# Reshaping a minibinder for a rhodanese domain-containing protein

The target is a rhodanese domain-containing protein from Gammaproteobacteria: MKTADQLILDAKQHIQEISVKDFHKIWTTNNDLILIDVREPEEYQEASIDRSVNFPRGLLEMKIAQHPLVNHHCDEDISLKELSQKDIYIICKTGGRSALATLSLQKMGFTKLFSVQGGIQTWLNENLPIN

The starting design is a 68-residue minibinder: GELSEEELREEMIEILKFIRKMLRKLQGEAWYRMLETEDGEEKEFYREMWIILSEMIFEVNQMIEELR

In silico complex, binder last:
């Protein structure tokens, strides 16, 4: 049997990660990136990074094609193909859920994915702008 | 009273932060309405609103950074 921590460590061996500091730097200078927050809606409503979209981890794969940048196509396959051309950053509270989510999206065929290490908790600890 | 250049800059930053807070509230509302509405024209309206608000928030962030 694997613990949740062991599963997350395994996932991290197969994904790309970015620090909160490095992510904040690119997020402030580039509006062509996608940030998806996979926390629960209540967590997102209390505090969230601007211009992000909330798809709870349990719904992510089913909902990701509904992202506003691509949610104007009748065909979901077209939406997914357009979305896959963007750099996509995944964030949660501490980096665990986002690592698992990143691995799952890779299985859908996304290749430009980054999990934000340390999540919203590290973002808050570094006093970065949040709403 | 008269404010120093630094005090005026700080007041402008606080005003911009307030505007950003309002824009974020509007963007959140546009997001939920986009998901909830069944009408295609209304859904497209809220999608476009979300995108415009994203651009506005980005610009406000740039203005704040330039004042710092």
């Amino acid at each position: 049997m694997k613990t949740a921590d062991q599963l997350i460590l395994d996932a991290k061996q197969h994904i790309q990660e970015i620090s909160v500091k490095d992510f904040h730097k690119i997020w402030t200078t580039n509006n062509d990136l996608i940030l998806i927050d996979v926390r629960e809606p209540e967590e997102y409503q209390e505090a969230s990074i601007d211009r992000s979209v909330n798809f709870p981890r349990g719904l992510l794969e089913m909902k990701i094609a509904q992202h506003p940048l691509v949610n104007h196509h009748c065909d979901e396959d077209i939406s997914l193909k357009e979305l896959s051309q963007k750099d996509i950053y995944i964030i949660c509270k501490t980096g665990g859920r986002s690592a698992l989510a990143t691995l799952s999206l890779q299985k859908m065929g996304f290749t430009k994915l980054f999990s934000v290490q340390g999540g919203i908790q590290t973002w808050l600890n570094e006093n970065l702008p949040i709403n | 009273g008269e404010l120093s250049e630094e005090e005026l800059r700080e007041e402008m930053i606080e005003i911009l932060k307030f505007i950003r807070k309002m824009l974020r509230k509007l963007q959140g509302e546009a997001w939920y309405r986009m998901l909830e509405t069944e009408d295609g024209e209304e859904k497209e309206f809220y999608r476009e609103m979300w995108i415009i608000l994203s651009e506005m928030i980005f610009e406000v962030n740039q203005m704040i950074e330039e004042l710092r």

The binder presents two helices to a site made largely of loops. One side offers the target's polar Asn31, Ser48, Asp50 and Arg51. The other offers its nonpolar Val53, Phe55, Pro68 and Leu69, bordered by Asn71 and His72.

None of these binders has been made or tested, so every structure and outcome is a prediction. Each trial applies replacements to the working design, the best binder so far, and is compared with it. Only improvements carry forward.

Trial 1. Should we expect Arg47→Phe/Ile57→His/Phe58→Asn to boost binding? Result: No, expect a steep decline. On helix 2, Arg47 hydrogen-bonds to the target's Pro68 backbone and His72, while Ile57 and Phe58 both lie against target Arg51. The variant has no reliable docking position. Lost hydrogen bonds and lost nonpolar packing are both plausible causes.

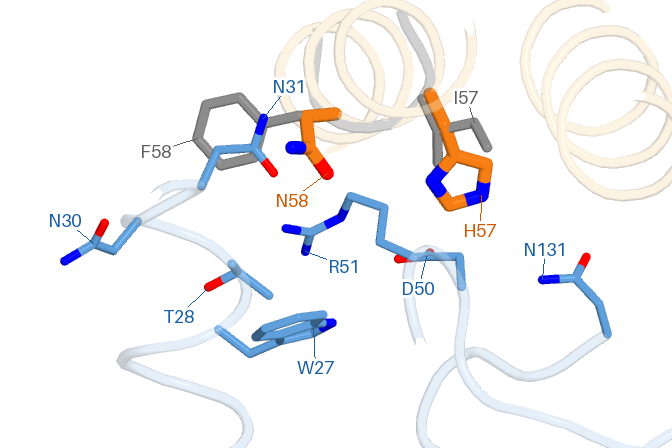
Phe58→Asn and Ile57→His overlaid on the earlier pose near target Asn31, Asp50 and Arg51, with old side chains gray, new ones orange and target residues blue. Only one of the repeated predictions is pictured each time, with dashes for its possible hydrogen bonds; the text goes by what most predictions agree on, which may be fewer bonds.

Trial 2. Is it true that Gln27→Asn/Leu35→Lys would leave binding unaffected? Result: No, predicted binding drops sharply. These helix 1 residues only graze the target, at its Arg51 and Gln66 respectively. The variant cannot be placed with confidence, which such faint contacts do not explain.

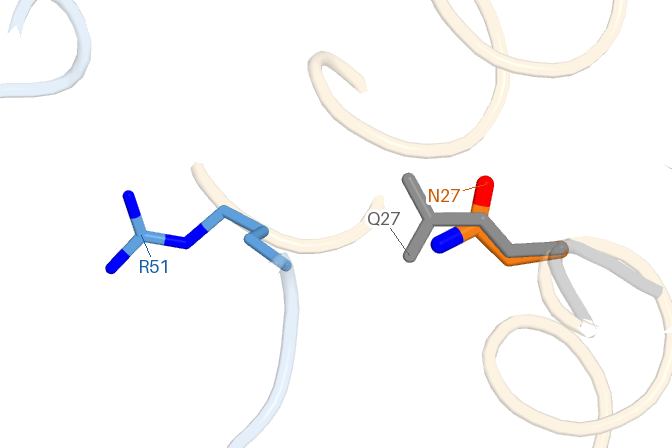
Gln27→Asn overlaid on the earlier pose beside target Arg51.

Trial 3. How would Gln62→Val change engagement with the target? Result: It weakens the modelled engagement. Gln62, late in helix 2, brushes target Thr28, whereas valine makes no lasting contact. Elsewhere, binder Arg24 loses its hydrogen bond to the target's Ile49 backbone. A longer, polar side chain may suit this edge better.

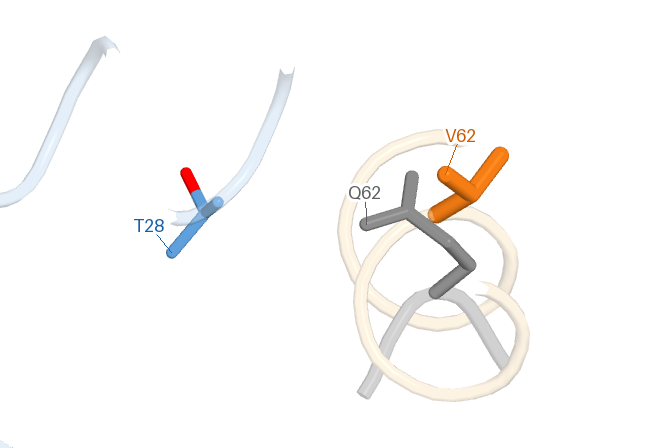
Gln62→Val beside target Thr28.

Trial 4. What does Arg47→Leu/Gln62→Tyr do to affinity? Result: It greatly reduces predicted affinity. Leucine cannot reproduce arginine's hydrogen bonds to the target's Pro68 backbone and His72, and tyrosine adds bulk near target Thr28. No convincing complex emerges, and either replacement could be responsible.

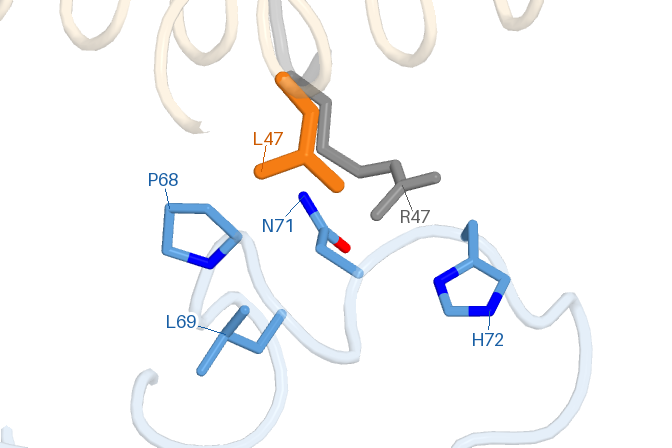
Arg47→Leu overlaid on the earlier pose near target Pro68, Asn71 and His72.

Trial 5. True or false: the Arg47→Gln/Ser54→Glu variant and the working design bind about equally? Result: False; the variant is predicted to bind far worse. Glutamine lacks arginine's charge and reach toward the target's Pro68 loop, while glutamate puts a larger, charged group where Ser54 meets target Arg51. With the variant's placement uncertain, the cause stays open.

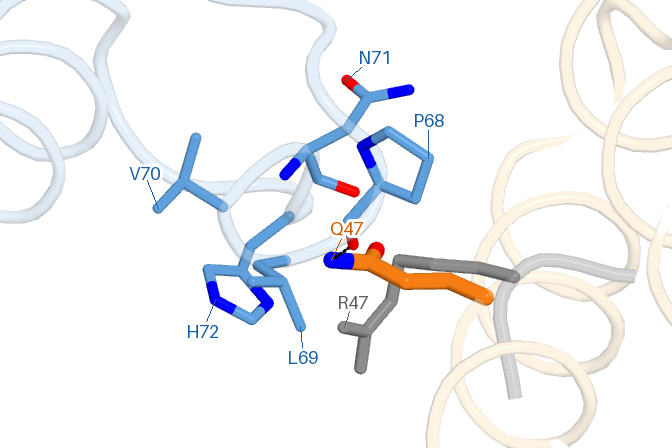
Arg47→Gln beside the target loop from Pro68 to His72.

Trial 6. Is Arg24→Leu/Trp50→Tyr likely to harm binding? Result: Yes, severe harm is predicted. Arg24, on helix 1, hydrogen-bonds to target Ser48 and the Ile49 backbone. Trp50, on helix 2, covers target Val53, His67 and Pro68. The variant finds no dependable fit, perhaps because leucine is greasy for that polar spot or because tyrosine offers a smaller ring.

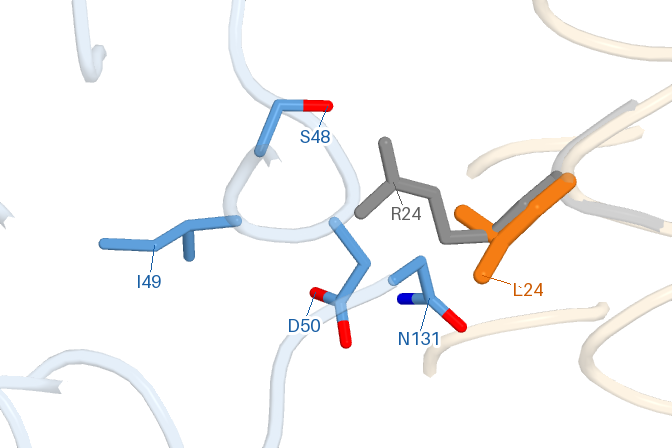
Arg24→Leu overlaid on the earlier pose near target Ser48, Ile49, Asp50 and Asn131.

Trial 7. Should we expect Gly28→Gln to boost binding? Result: Yes, a boost is predicted. Glycine at this helix 1 position makes no steady contact, but glutamine reaches target Ser48 and forms a hydrogen bond. That bond probably helps, as may glutamine's greater preference for helices. Gln28 joins the working design.

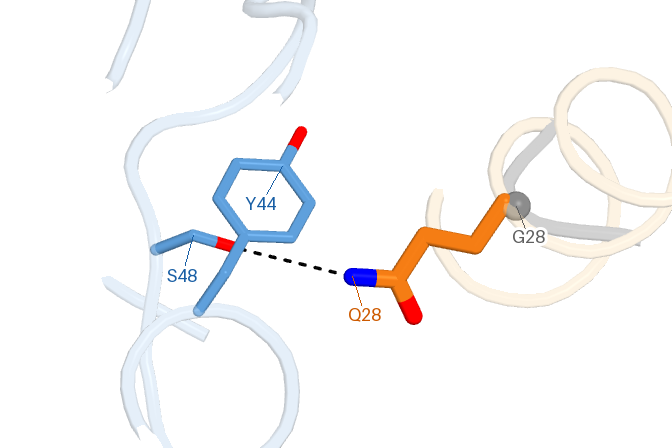
Gly28→Gln beside target Tyr44 and Ser48.

Trial 8. Is it true that Arg20→Glu/Tyr32→Ala would leave binding unaffected? Result: No, computed binding falls a long way. On helix 1, Arg20 skims target Asp50 and Pro129, and Tyr32 hydrogen-bonds to target Gln45. Glutamate might repel the aspartate, and alanine cannot keep the hydrogen bond, but the modelled complex is too uncertain to confirm either idea.

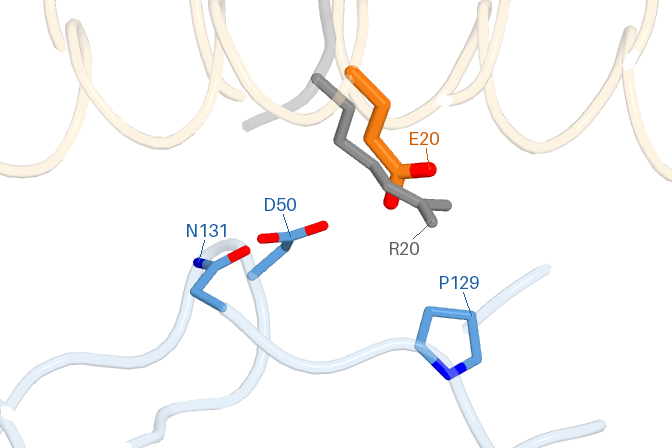
Arg20→Glu near target Asp50, Pro129 and Asn131.

Trial 9. How would Lys21→Phe/Gln28→Met/Phe58→Leu change engagement? Result: It greatly weakens predicted engagement. Lys21, on helix 1, only just reaches target Asn131. Methionine removes the amide that bonds to target Ser48, and leucine removes the ring lying on target Thr29, Asn30, Asn31 and Arg51. No clear binding arrangement remains, and the effects cannot be separated.

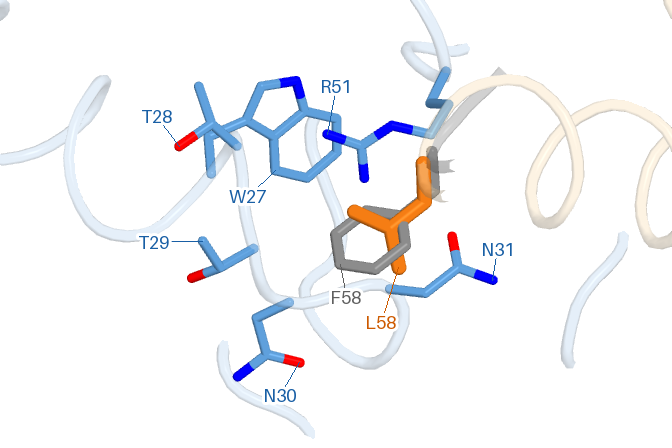
Phe58→Leu near target Thr29, Asn30, Asn31 and Arg51.

Trial 10. What does Gln28→Asp/Glu55→Ala/Gln62→Asp do to affinity? Result: It cuts expected affinity sharply. Aspartate may be too short to keep Gln28's bond to target Ser48. On helix 2, Glu55 lightly touches target Asn31, and Gln62 skirts target Thr28 and Thr29. The variant docks unreliably, so its new contacts are unknown.

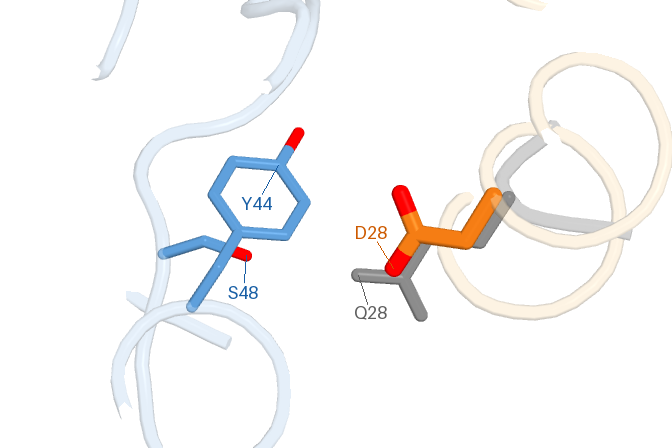
Gln28→Asp beside target Tyr44 and Ser48.

Trial 11. True or false: the Ser54→Trp/Phe58→Leu/Gln62→Thr variant binds about as well as the working design? Result: False; its predicted binding is much worse. Tryptophan may crowd target Asn31 and Arg51, which serine only brushes. Leucine again removes the neighboring ring, and threonine shortens the reach toward target Thr28. No trustworthy pose shows which matters most.

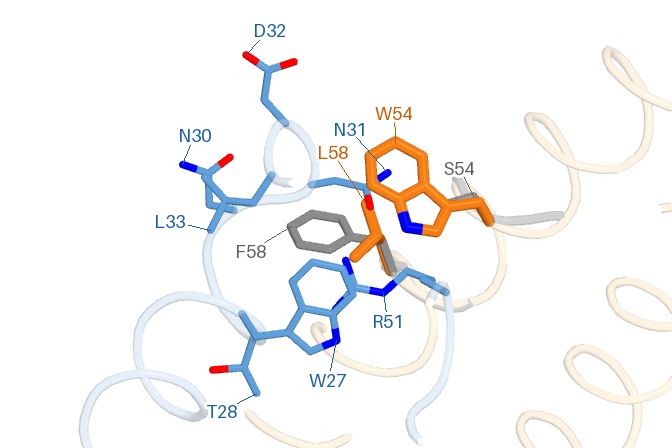
Phe58→Leu and Ser54→Trp overlaid on the earlier pose near target Asn30, Asn31 and Arg51.

Trial 12. Is Arg24→Ser/Leu35→Ile/Lys43→Arg likely to harm binding? Result: No, a benefit is predicted. Ser24 hydrogen-bonds to target Asn131, giving up arginine's bonds to target Tyr44, Ser48, Ser52 and the Ile49 backbone. Ile35 has no stable contact, and Arg43, on helix 2, grazes target Asn71 as lysine does. Elsewhere, binder Gln28 settles against target Tyr44 and binder Ser54 bonds to target Asn31, while contacts with target Gln45 and Leu69 are lost. The helices may be seating differently, though no single replacement can take the credit. All three carry forward.

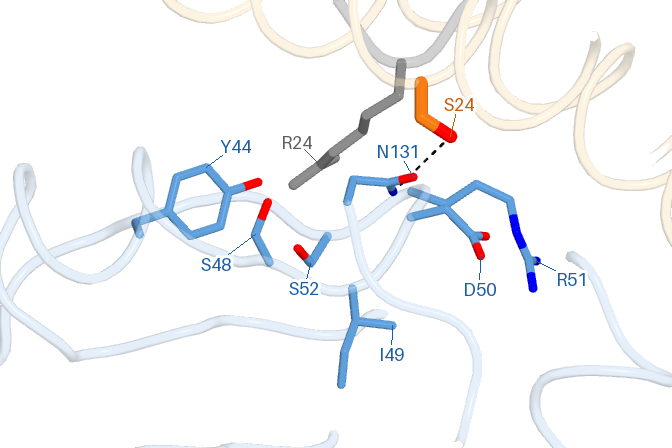
Arg24→Ser near target Tyr44, Ser48, Ile49, Ser52 and Asn131.

Trial 13. Should we expect Phe58→Ala/Asn61→Asp to boost binding? Result: No, expect a large decline. Phenylalanine's broad contact with target Thr29, Asn30, Asn31 and Arg51 shrinks to a faint touch on Asn31. Further along helix 2, Asp61 loses asparagine's light contact with target Asp50 and Arg51. Lost packing and repulsion between the aspartates may both contribute, and a new salt bridge from binder Arg20 to target Asp50 does not compensate.

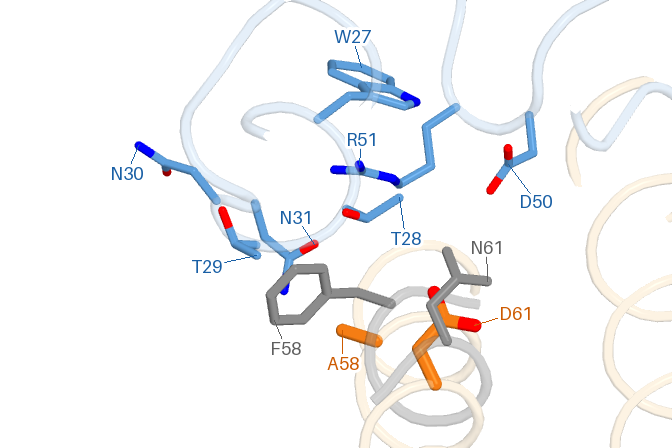
Phe58→Ala and Asn61→Asp near target Thr29, Asn30, Asn31, Asp50 and Arg51.

Trial 14. Is it true that Leu3→Met would leave binding unaffected? Result: Yes, predicted binding is essentially unaffected. The position lies in a loop near the binder's N-terminus, where neither side chain holds on to the target. Leu3 stays.

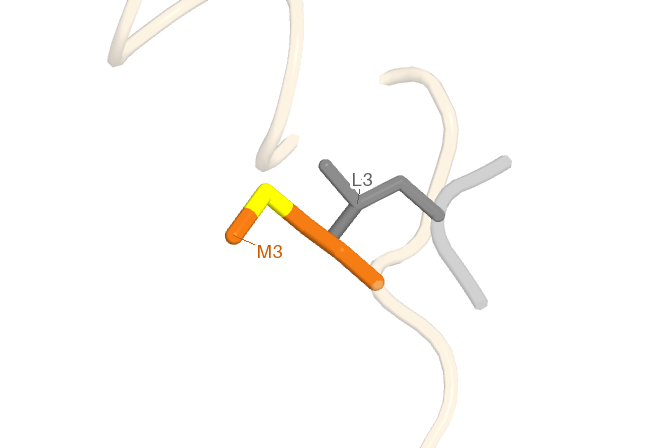
Leu3→Met, with no target residue close enough to draw.

Trial 15. How would Trp31→Ala/Met34→Ser change engagement? Result: It strengthens the modelled engagement. On helix 1, Trp31 covers target Val53, Asn54, Phe55 and Pro68, whereas alanine scarcely reaches that proline. Ser34 trades methionine's packing on target Pro68 for hydrogen bonds to target Asn71. Binder Ile35 now rests on target Phe55, Gln66 and Pro68, suggesting that less bulk lets the helix approach differently. Both replacements enter the working design.

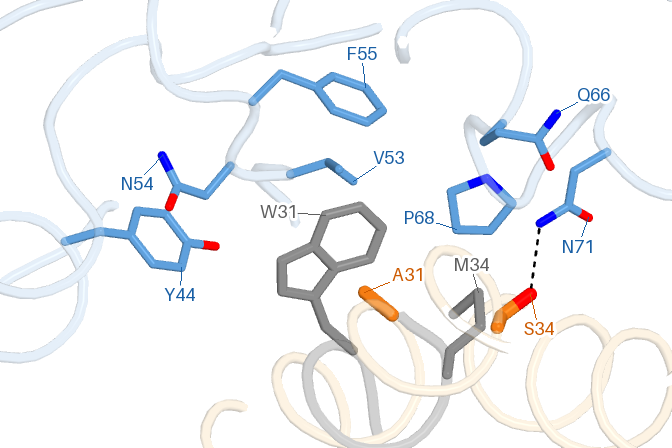
Trp31→Ala and Met34→Ser near target Val53, Phe55, Pro68 and Asn71.

Trial 16. What does Glu44→Val do to affinity? Result: It leaves predicted affinity about the same. Both side chains make only glancing contact with target His72, so this helix 2 position appears to contribute little. Glu44 stays.

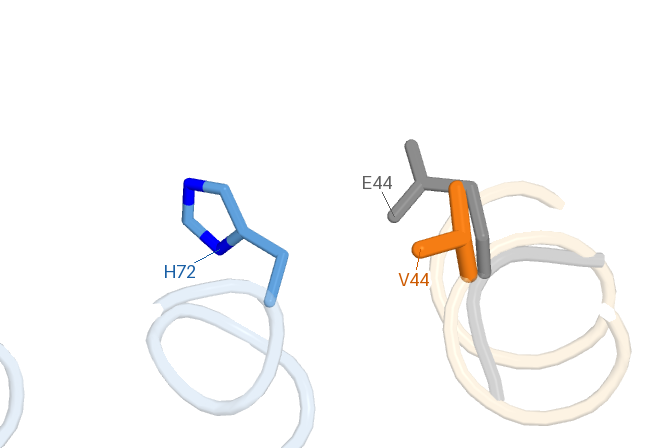
Glu44→Val beside target His72.

Trial 17. True or false: the Ile35→Ser/Arg47→Ile/Ser54→Tyr variant and the working design bind about equally? Result: False; computed binding is far worse. Ser35 gives up isoleucine's packing on target Phe55, Gln66 and Pro68. Ile47 still meets the target loop but lacks arginine's hydrogen bonds to its His72 and the Pro68 and Leu69 backbone. Binder Ser34 also loses a bond to target Asn71. Tyr54 bonds to target Arg51 and the backbone of target Asn31 and Leu33, apparently too little to offset the losses.

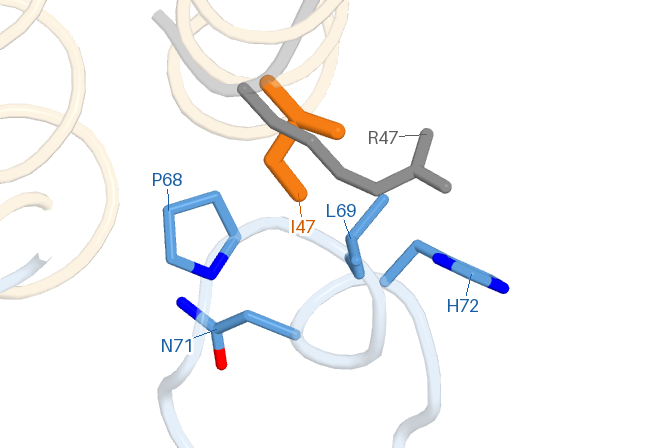
Arg47→Ile near target Pro68, Leu69, Asn71 and His72.

Trial 18. Is Arg47→Glu/Ser54→Asn likely to harm binding? Result: Yes, harm is predicted. Glu47 bonds to target Asn71 and the His72 backbone, but cannot donate hydrogen bonds to backbone carbonyls as arginine can. Asn54 keeps serine's bond to target Asn31 and adds packing on target Arg51. Meanwhile, binder Ser34 loses a bond to target Asn71 and binder Ile35 leaves target Pro68, suggesting a poorer fit around that loop. Neither replacement is kept.

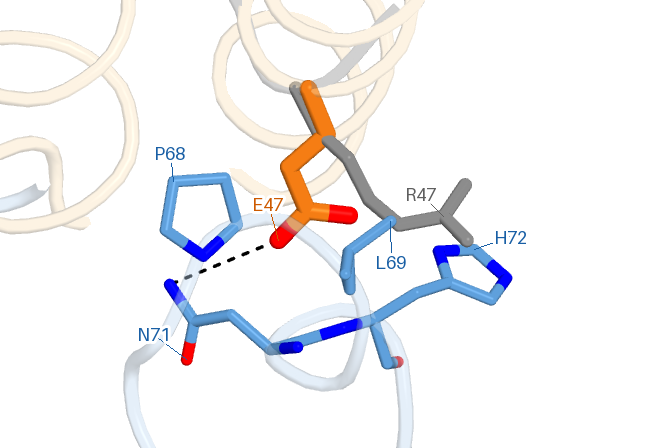
Arg47→Glu near target Pro68, Leu69, Asn71 and His72.

The best design overall comes from trial 15 and carries Arg24→Ser/Gly28→Gln/Trp31→Ala/Met34→Ser/Leu35→Ile/Lys43→Arg. It is predicted to bind far better than the start, with a confidently modelled interface.

Its sequence is: GELSEEELREEMIEILKFIRKMLSKLQQEAAYRSIETEDGEEREFYREMWIILSEMIFEVNQMIEELR

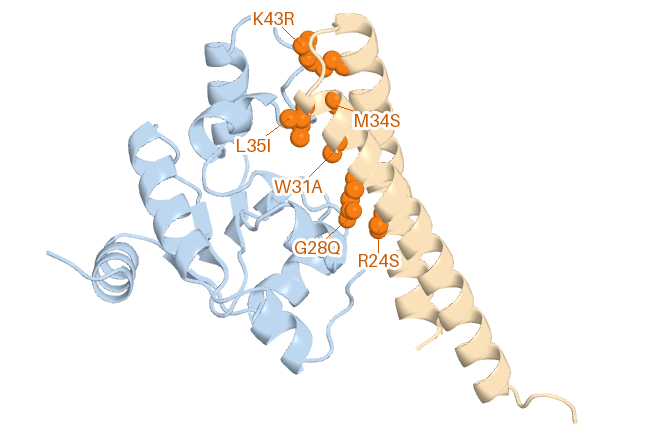
The final complex, with the target pale blue, the binder pale orange and side chains that differ from the start as orange spheres.

What does this target want from a binder? On helix 1, the predictions favor glutamine at 28 reaching target Ser48 and Tyr44, the only gain traced to a single replacement. In combination, they also favor small residues at 24, 31 and 34, with the serines bonding to target Asn131 and Asn71, and a nonpolar Ile35 against target Phe55 and Pro68. Binder Glu36 adds a salt bridge to target Lys63.

On helix 2, they favor Arg47 as a hydrogen-bond donor to the target's Pro68 loop, Trp50 over target Val53 and Pro68, Ile57 against target Asp50 and Arg51, and Phe58 along target Thr29 to Asn31. Neutral polar residues at binder positions 54, 61 and 62 complete the face.

The predictions discourage removing binder Arg47 or Phe58, though both are only ever replaced alongside other residues, and they disfavor valine at 62. They also caution against keeping a bulky side chain just for its contacts, since designs that give up binder Arg24 and Trp31 come out ahead.